# Side-chain replacements in a minibinder against a bacteriophage protein

A tryptophan lay on a β-strand at the heart of the binding site, with hydrophobic residues around it and charged ones toward the margins. The target was a bacteriophage protein from Pseudomonadota, and the binder was a two-helix miniprotein of 71 residues. All structures and binding effects described here were computed, and none was measured.

Target sequence: MISLKPLIEHLTPKPAGFDGLWFRQVAGAAEFARIRPEALPLPACWIVRAADKVQHAGERAENVTLAFDVVIAIENVRSHAQGETDDTLLKYRQAVKALLLGWEIEADIKPIKFGGGQVLEYTDGDLYWRDRYGFEALITNYLPDPPAFDRLNYVGEKL

Starting binder sequence: GEEEQAAETARKEAEFAEASAQLAAVLAEREAVMESDENPEERLRELYPRIMALFTEVFLLGRELLRRYQQ

Structure prediction before any mutation:
Amino acid sequence: MISLKPLIEHLTPKPAGFDGLWFRQVAGAAEFARIRPEALPLPACWIVRAADKVQHAGERAENVTLAFDVVIAIENVRSHAQGETDDTLLKYRQAVKALLLGWEIEADIKPIKFGGGQVLEYTDGDLYWRDRYGFEALITNYLPDPPAFDRLNYVGEKL
Amino acid sequence: GEEEQAAETARKEAEFAEASAQLAAVLAEREAVMESDENPEERLRELYPRIMALFTEVFLLGRELLRRYQQ
């Protein structure tokens, strides 16, 4: 299976040119499950694996489609007005999208695509939003090339 | 009153602990399914809505508790 650790590492540092406070925490769902309430600082970003789909692409190859969610949590109280909270959310969503959309995590991984978003919760104190992303990867386990020998005189395997 | 507020906070703490434990258990189940030789796609698809519901519940309870602690 494909690790999401590179996504977390990619999103953790404040991007160059981002104006304002970046996420105080970027982590996966397992780390979230162990968190205590006192350690839930906002703004925060959580990566949740949604699904893997594996299709055999040959004897030694598999095509993997992975979907994951970027959960963004911000304080509603900091914006006083609802429009300001929505603008703040859009700022984080756009910055995350700029970091992820079209990014190839590794050489054999296709560019990340965006799959849309939706609200998870909108309370008097907090706004929780989910953006869906995904990518495809071809995972191979080909044998090493055979040792070199005089291939120019080799017309084919005639037996 | 104060006693009623303290009782509500304790109830929320219990709900948070239960939701957190359930989330950890579902995530452990997902890891076990991902390591299986069987076809995991259908099982993973069934687990995802549960994971997201528990994730949201833990977040809501945790933030409510944090606000109560700060009063």

Each trial introduced one or two replacements into the parent sequence, meaning the best binder found up to that point.

## M34E

Following M34E, predicted binding to the target was essentially unaltered. In the binder's first helix, M34 had rested against target M1 and R49. Glutamate stayed beside M1 and formed a salt bridge with R49, but this pairing of opposite charges brought no clear benefit, and the parent sequence was retained.

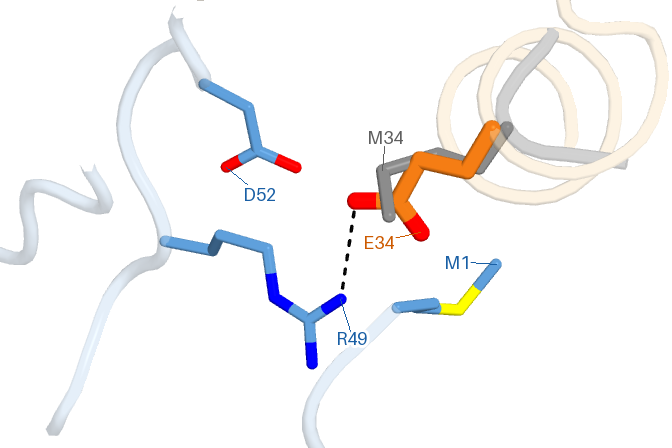
M34E beside target M1, R49 and D52, with the old side chain in gray, the new one in orange and target residues in blue. In every panel, a dashed line is a polar contact in that particular model; the discussion ignores those that don't recur across predictions.

## E41R/L65P

Were the binder to take on E41R/L65P, the predicted result would be a large loss of binding. In the second helix, E41 had lain against target K53 and L65 against target P37, whereas the variant could not be placed reliably on the target. Arginine may have been repelled by the lysine, and proline, which lacks a backbone amide hydrogen, may have disrupted the helix. The two effects could not be separated.

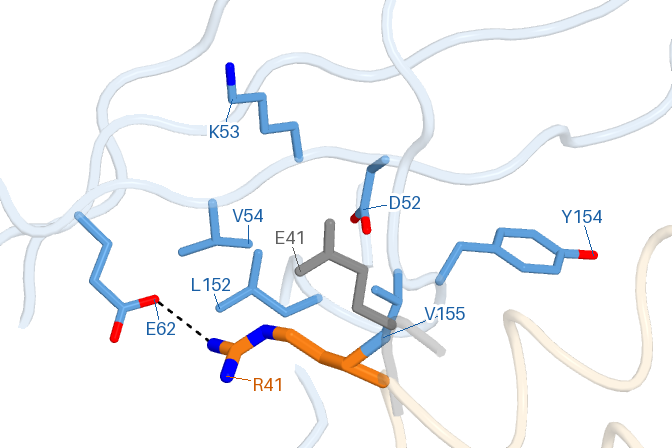
E41R with nearby target residues, including D52, K53 and V54.

## L23F/M34S

For L23F/M34S, the computation gave tighter binding to the target. L23, in the first helix, had touched target F32 and A33, and phenylalanine extended this contact to A29. Serine at position 34 gave up the contacts with target M1 and R49. Fuller coverage of the target's hydrophobic helix was a plausible explanation, although neither replacement was tested alone. This variant became the parent sequence.

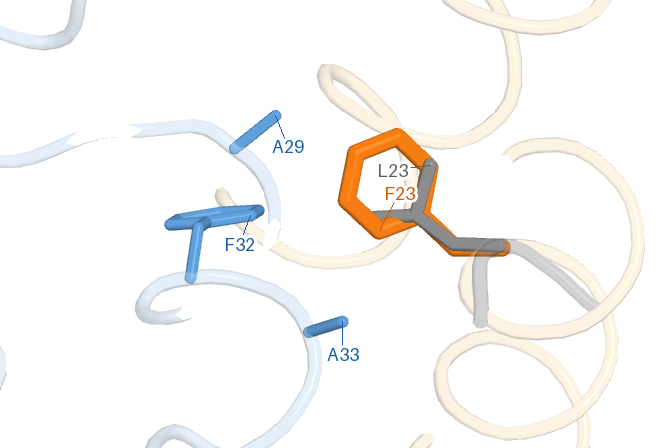
L23F beside target A29, F32 and A33.

## R45E

Following R45E, predicted binding was enhanced. Arginine and glutamate alike only grazed target A51 from the second helix, so direct contacts did not explain the gain. Elsewhere, binder F16 reached target I35, while binder R30 formed a salt bridge with target D52 and binder L44 also met D52. R30 lost a hydrogen bond to the backbone of target R49, and binder M52 left target V48. The charge reversal may have acted indirectly, and it was carried into the parent sequence.

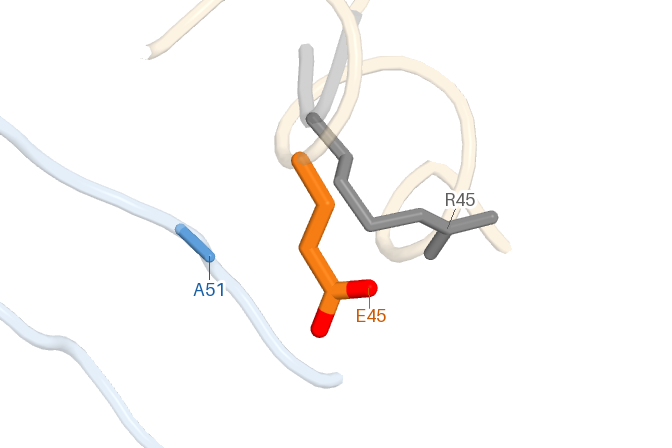
R45E beside target A51.

## F59P

With F59P, the binder was predicted to suffer a large loss of binding. From the second helix, F59 had reached target L42, W46, A73, D126 and Y128. No dependable complex emerged with proline, which probably both distorted the helix and left this largely hydrophobic surface uncovered.

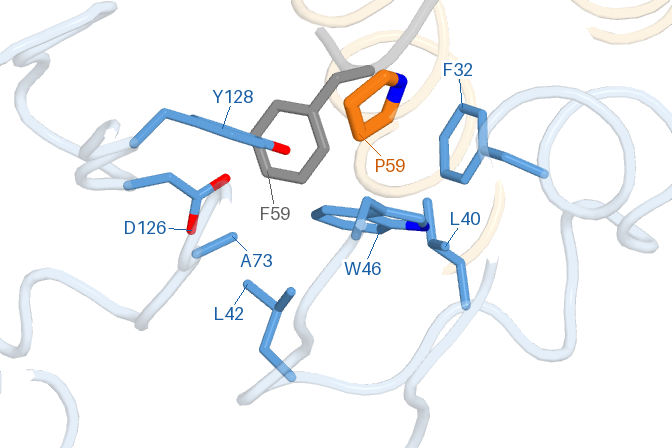
F59P among target F32, L40, L42, W46, A73, D126 and Y128.

## M52Y/R63N

The computed outcome for M52Y/R63N was much weaker binding. Both positions lay in the second helix, where M52 had touched target L120. R63 had formed salt bridges with target E75 and D126 and a hydrogen bond to the backbone of L40. The variant's binding mode was uncertain. Asparagine, short and neutral, could not supply those salt bridges, and a rigid tyrosine may have fitted poorly in place of methionine, but either could have been responsible.

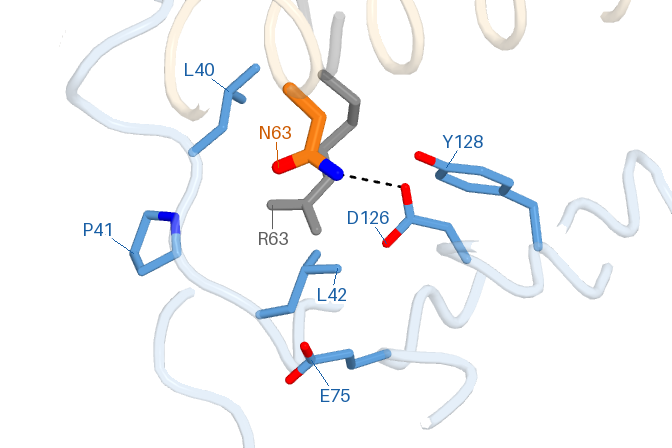
R63N near target L40, P41, L42, E75, D126 and Y128.

## Y48L

Following Y48L, predicted binding was reduced. Y48, in the second helix, had lain against target A50 and D69 and formed hydrogen bonds with D69 and R132. Leucine touched A50 and A51 but had no polar group with which to keep those bonds. Binder R30 also lost its salt bridge with target D52. The result suggested that tyrosine's reach and hydroxyl suited this charged part of the sheet.

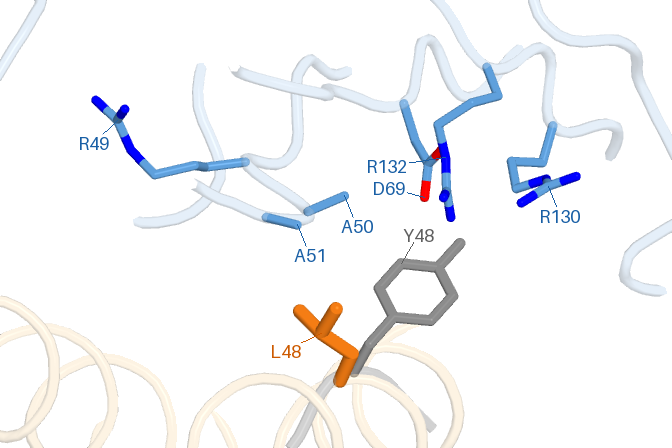
Y48L near target A50, A51, D69 and R132.

## F16M/E35K

Were the binder to carry F16M/E35K, a loss of binding would be expected. Methionine preserved the contacts that F16 had made from the first helix with target I35 and P37. Position 35, in the same binder helix, had no persistent target contact as either glutamate or lysine. Apart from binder L44 leaving target A51, the contacts offered little explanation, and the loss could not be assigned to either replacement.

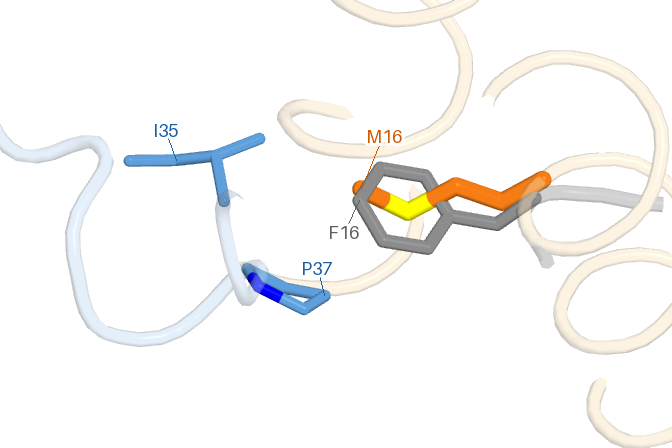
F16M beside target I35 and P37.

## F16L/L60F

For F16L/L60F, the computation indicated roughly unaltered binding. Leucine at position 16 kept target P37 but lost I35. In the second helix, L60 had touched target E121, and phenylalanine added T123 and Y128. A gain at one position may have offset a loss at the other, or both replacements may have been neutral. The parent sequence stayed as it was.

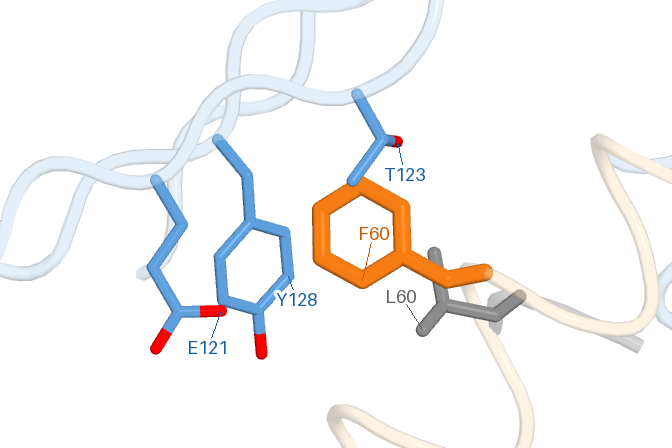
L60F beside target E121, T123 and Y128.

## F23L/T56F

Following F23L/T56F, predicted binding was greatly reduced. Returning to leucine at position 23 removed the contact with target A29. At position 56, in the second helix, phenylalanine touched target Y128 as threonine had, while binder M52 lost target L120 and binder F55 lost target V71. The bulky new ring may have displaced its neighbours, although its effect was not separated from that of the reversion.

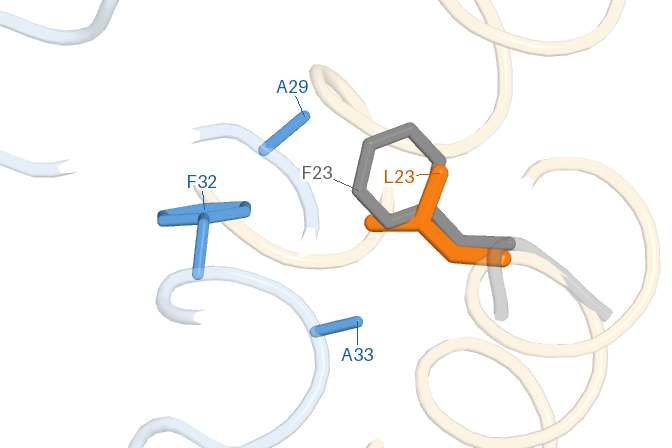
F23L beside target A29, F32 and A33.

## F16Y/Y48F

Adopting F16Y/Y48F was predicted to bring a loss of binding. Y16 stayed against target P37 and formed a hydrogen bond to the backbone of I35. F48 lay against target R49, A50 and D69 but lacked the hydrogen bonds to D69 and R132. Taken with Y48L, this pointed to a role for the hydroxyl at position 48, though Y16 may also have contributed to the loss.

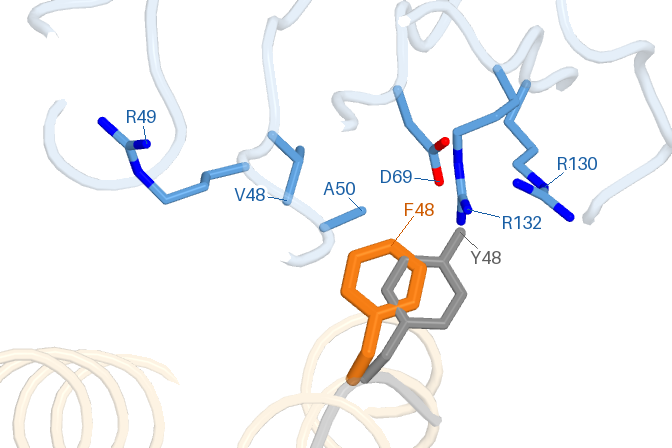
Y48F near target R49, A50, D69 and R132.

## F55Y

The computation for F55Y gave much weaker binding. From the second helix, F55 had nestled among target F32, W46, V48, V71 and Y128. Adding only a hydroxyl left the binder without a trustworthy placement. This hydrophobic pocket probably offered that group neither room nor a hydrogen-bonding partner to compensate for its removal from water.

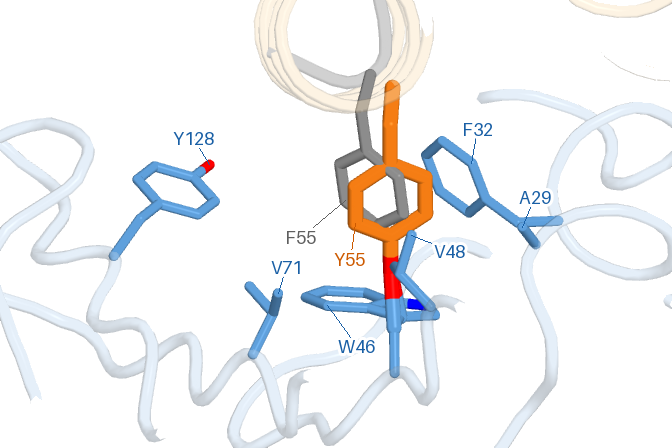
F55Y among target A29, F32, W46, V48, V71 and Y128.

## F16A

Following F16A, predicted binding was reduced. Alanine made no lasting contact with the target, whereas phenylalanine had covered target I35 and P37. Binder V58 came into contact with P37, evidently without making up the difference. This single replacement suggested that the target loop was better served by a sizeable hydrophobic side chain.

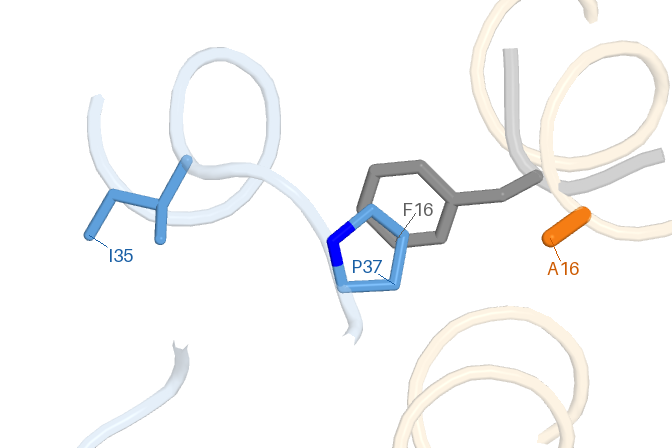
F16A beside target I35 and P37.

## E31L/L65T

Were the binder to take on E31L/L65T, the modelled result would be a large loss of binding. E31, in the first helix, had only brushed target M1, and leucine made no sustained contact. T65 still touched target P37, but binder Y69 lost its contact with that proline. These changes did not readily explain so large an effect. Threonine's weaker helix propensity, or an exposed leucine, may have played a part.

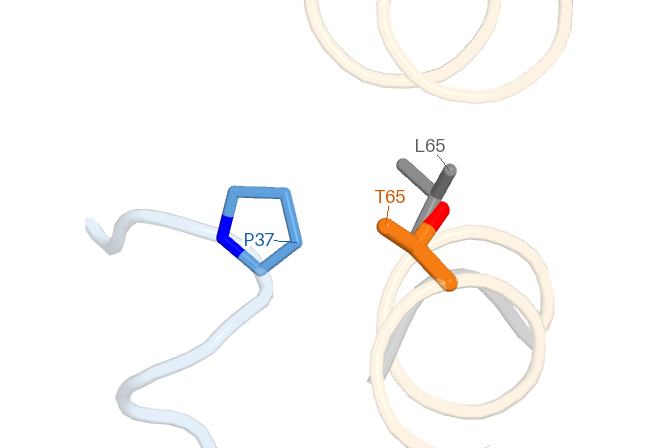
L65T beside target P37.

## F59L

For F59L, the computation gave tighter binding. Phenylalanine had contacted target L42, W46, A73, D126 and Y128, whereas leucine kept Y128 and otherwise lay against F32 and L40. Binder R63 also settled against target L40, and binder M52 regained target V48. The smaller side chain may have let the helix seat more comfortably while remaining hydrophobic and, unlike proline, compatible with a regular helix. F59L entered the parent sequence.

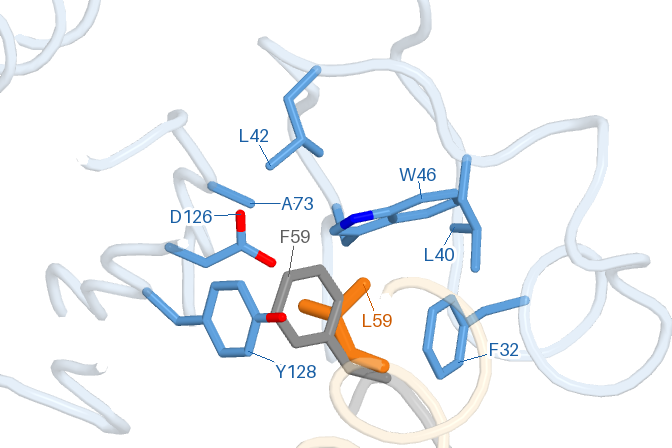
F59L among target F32, L40, L42, W46, A73, D126 and Y128.

## T56D/L59F

Following T56D/L59F, predicted binding was reduced. T56 had touched target E121, whereas aspartate formed a hydrogen bond with target Y128. F59 recovered its contacts around target W46, but binder Y48 lost its hydrogen bond to target R132. Undoing F59L could itself have accounted for the decline, so the effect of placing aspartate near the acidic E121 remained unresolved.

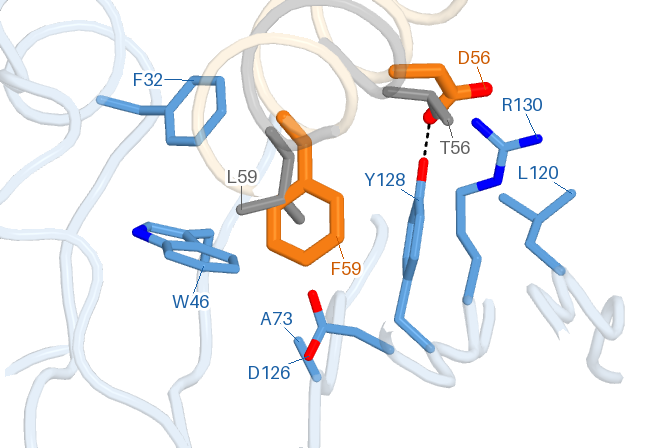
T56D/L59F among target residues including F32, W46, D126 and Y128.

## What the predictions favored

The best design carried L23F/M34S/R45E/F59L. Its predicted binding was far better than that of the starting binder, and its interface was modelled with confidence.

Final binder sequence: GEEEQAAETARKEAEFAEASAQFAAVLAEREAVSESDENPEERLEELYPRIMALFTEVLLLGRELLRRYQQ

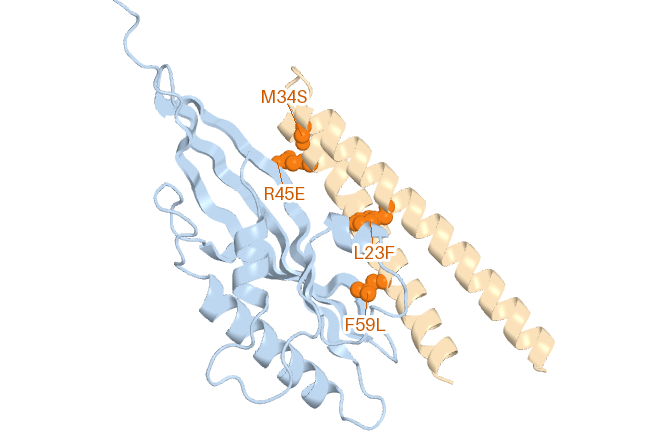
The final complex, with the target in pale blue, the binder in pale orange and side chains that differ from the start as orange spheres.

The predictions favored a hydrophobic centre in which fit mattered more than bulk. Binder position 55 was best left as phenylalanine, against target F32, W46, V48 and V71, and position 59 preferred leucine to phenylalanine. Position 16 called for a substantial hydrophobic group over target I35 and P37. Phenylalanine at position 23, covering target A29, F32 and A33, was supported only by paired replacements.

Around this centre, the models favored tyrosine at binder position 48, hydrogen-bonded to target D69 and R132, and glutamate over arginine at position 45. The best design also kept R63 against target E75 and D126, R67 against D126, E41 against K53, M52 against V48 and L120, and L65 against P37, although none of these was tested alone.

The clearest things to avoid were a hydroxyl at position 55, proline in the second helix, alanine at position 16 and the loss of tyrosine at position 48. Phenylalanine or aspartate at position 56 was also suspect, though each appeared only alongside a reversion. Finally, a new salt bridge or hydrogen bond did not by itself ensure better predicted binding.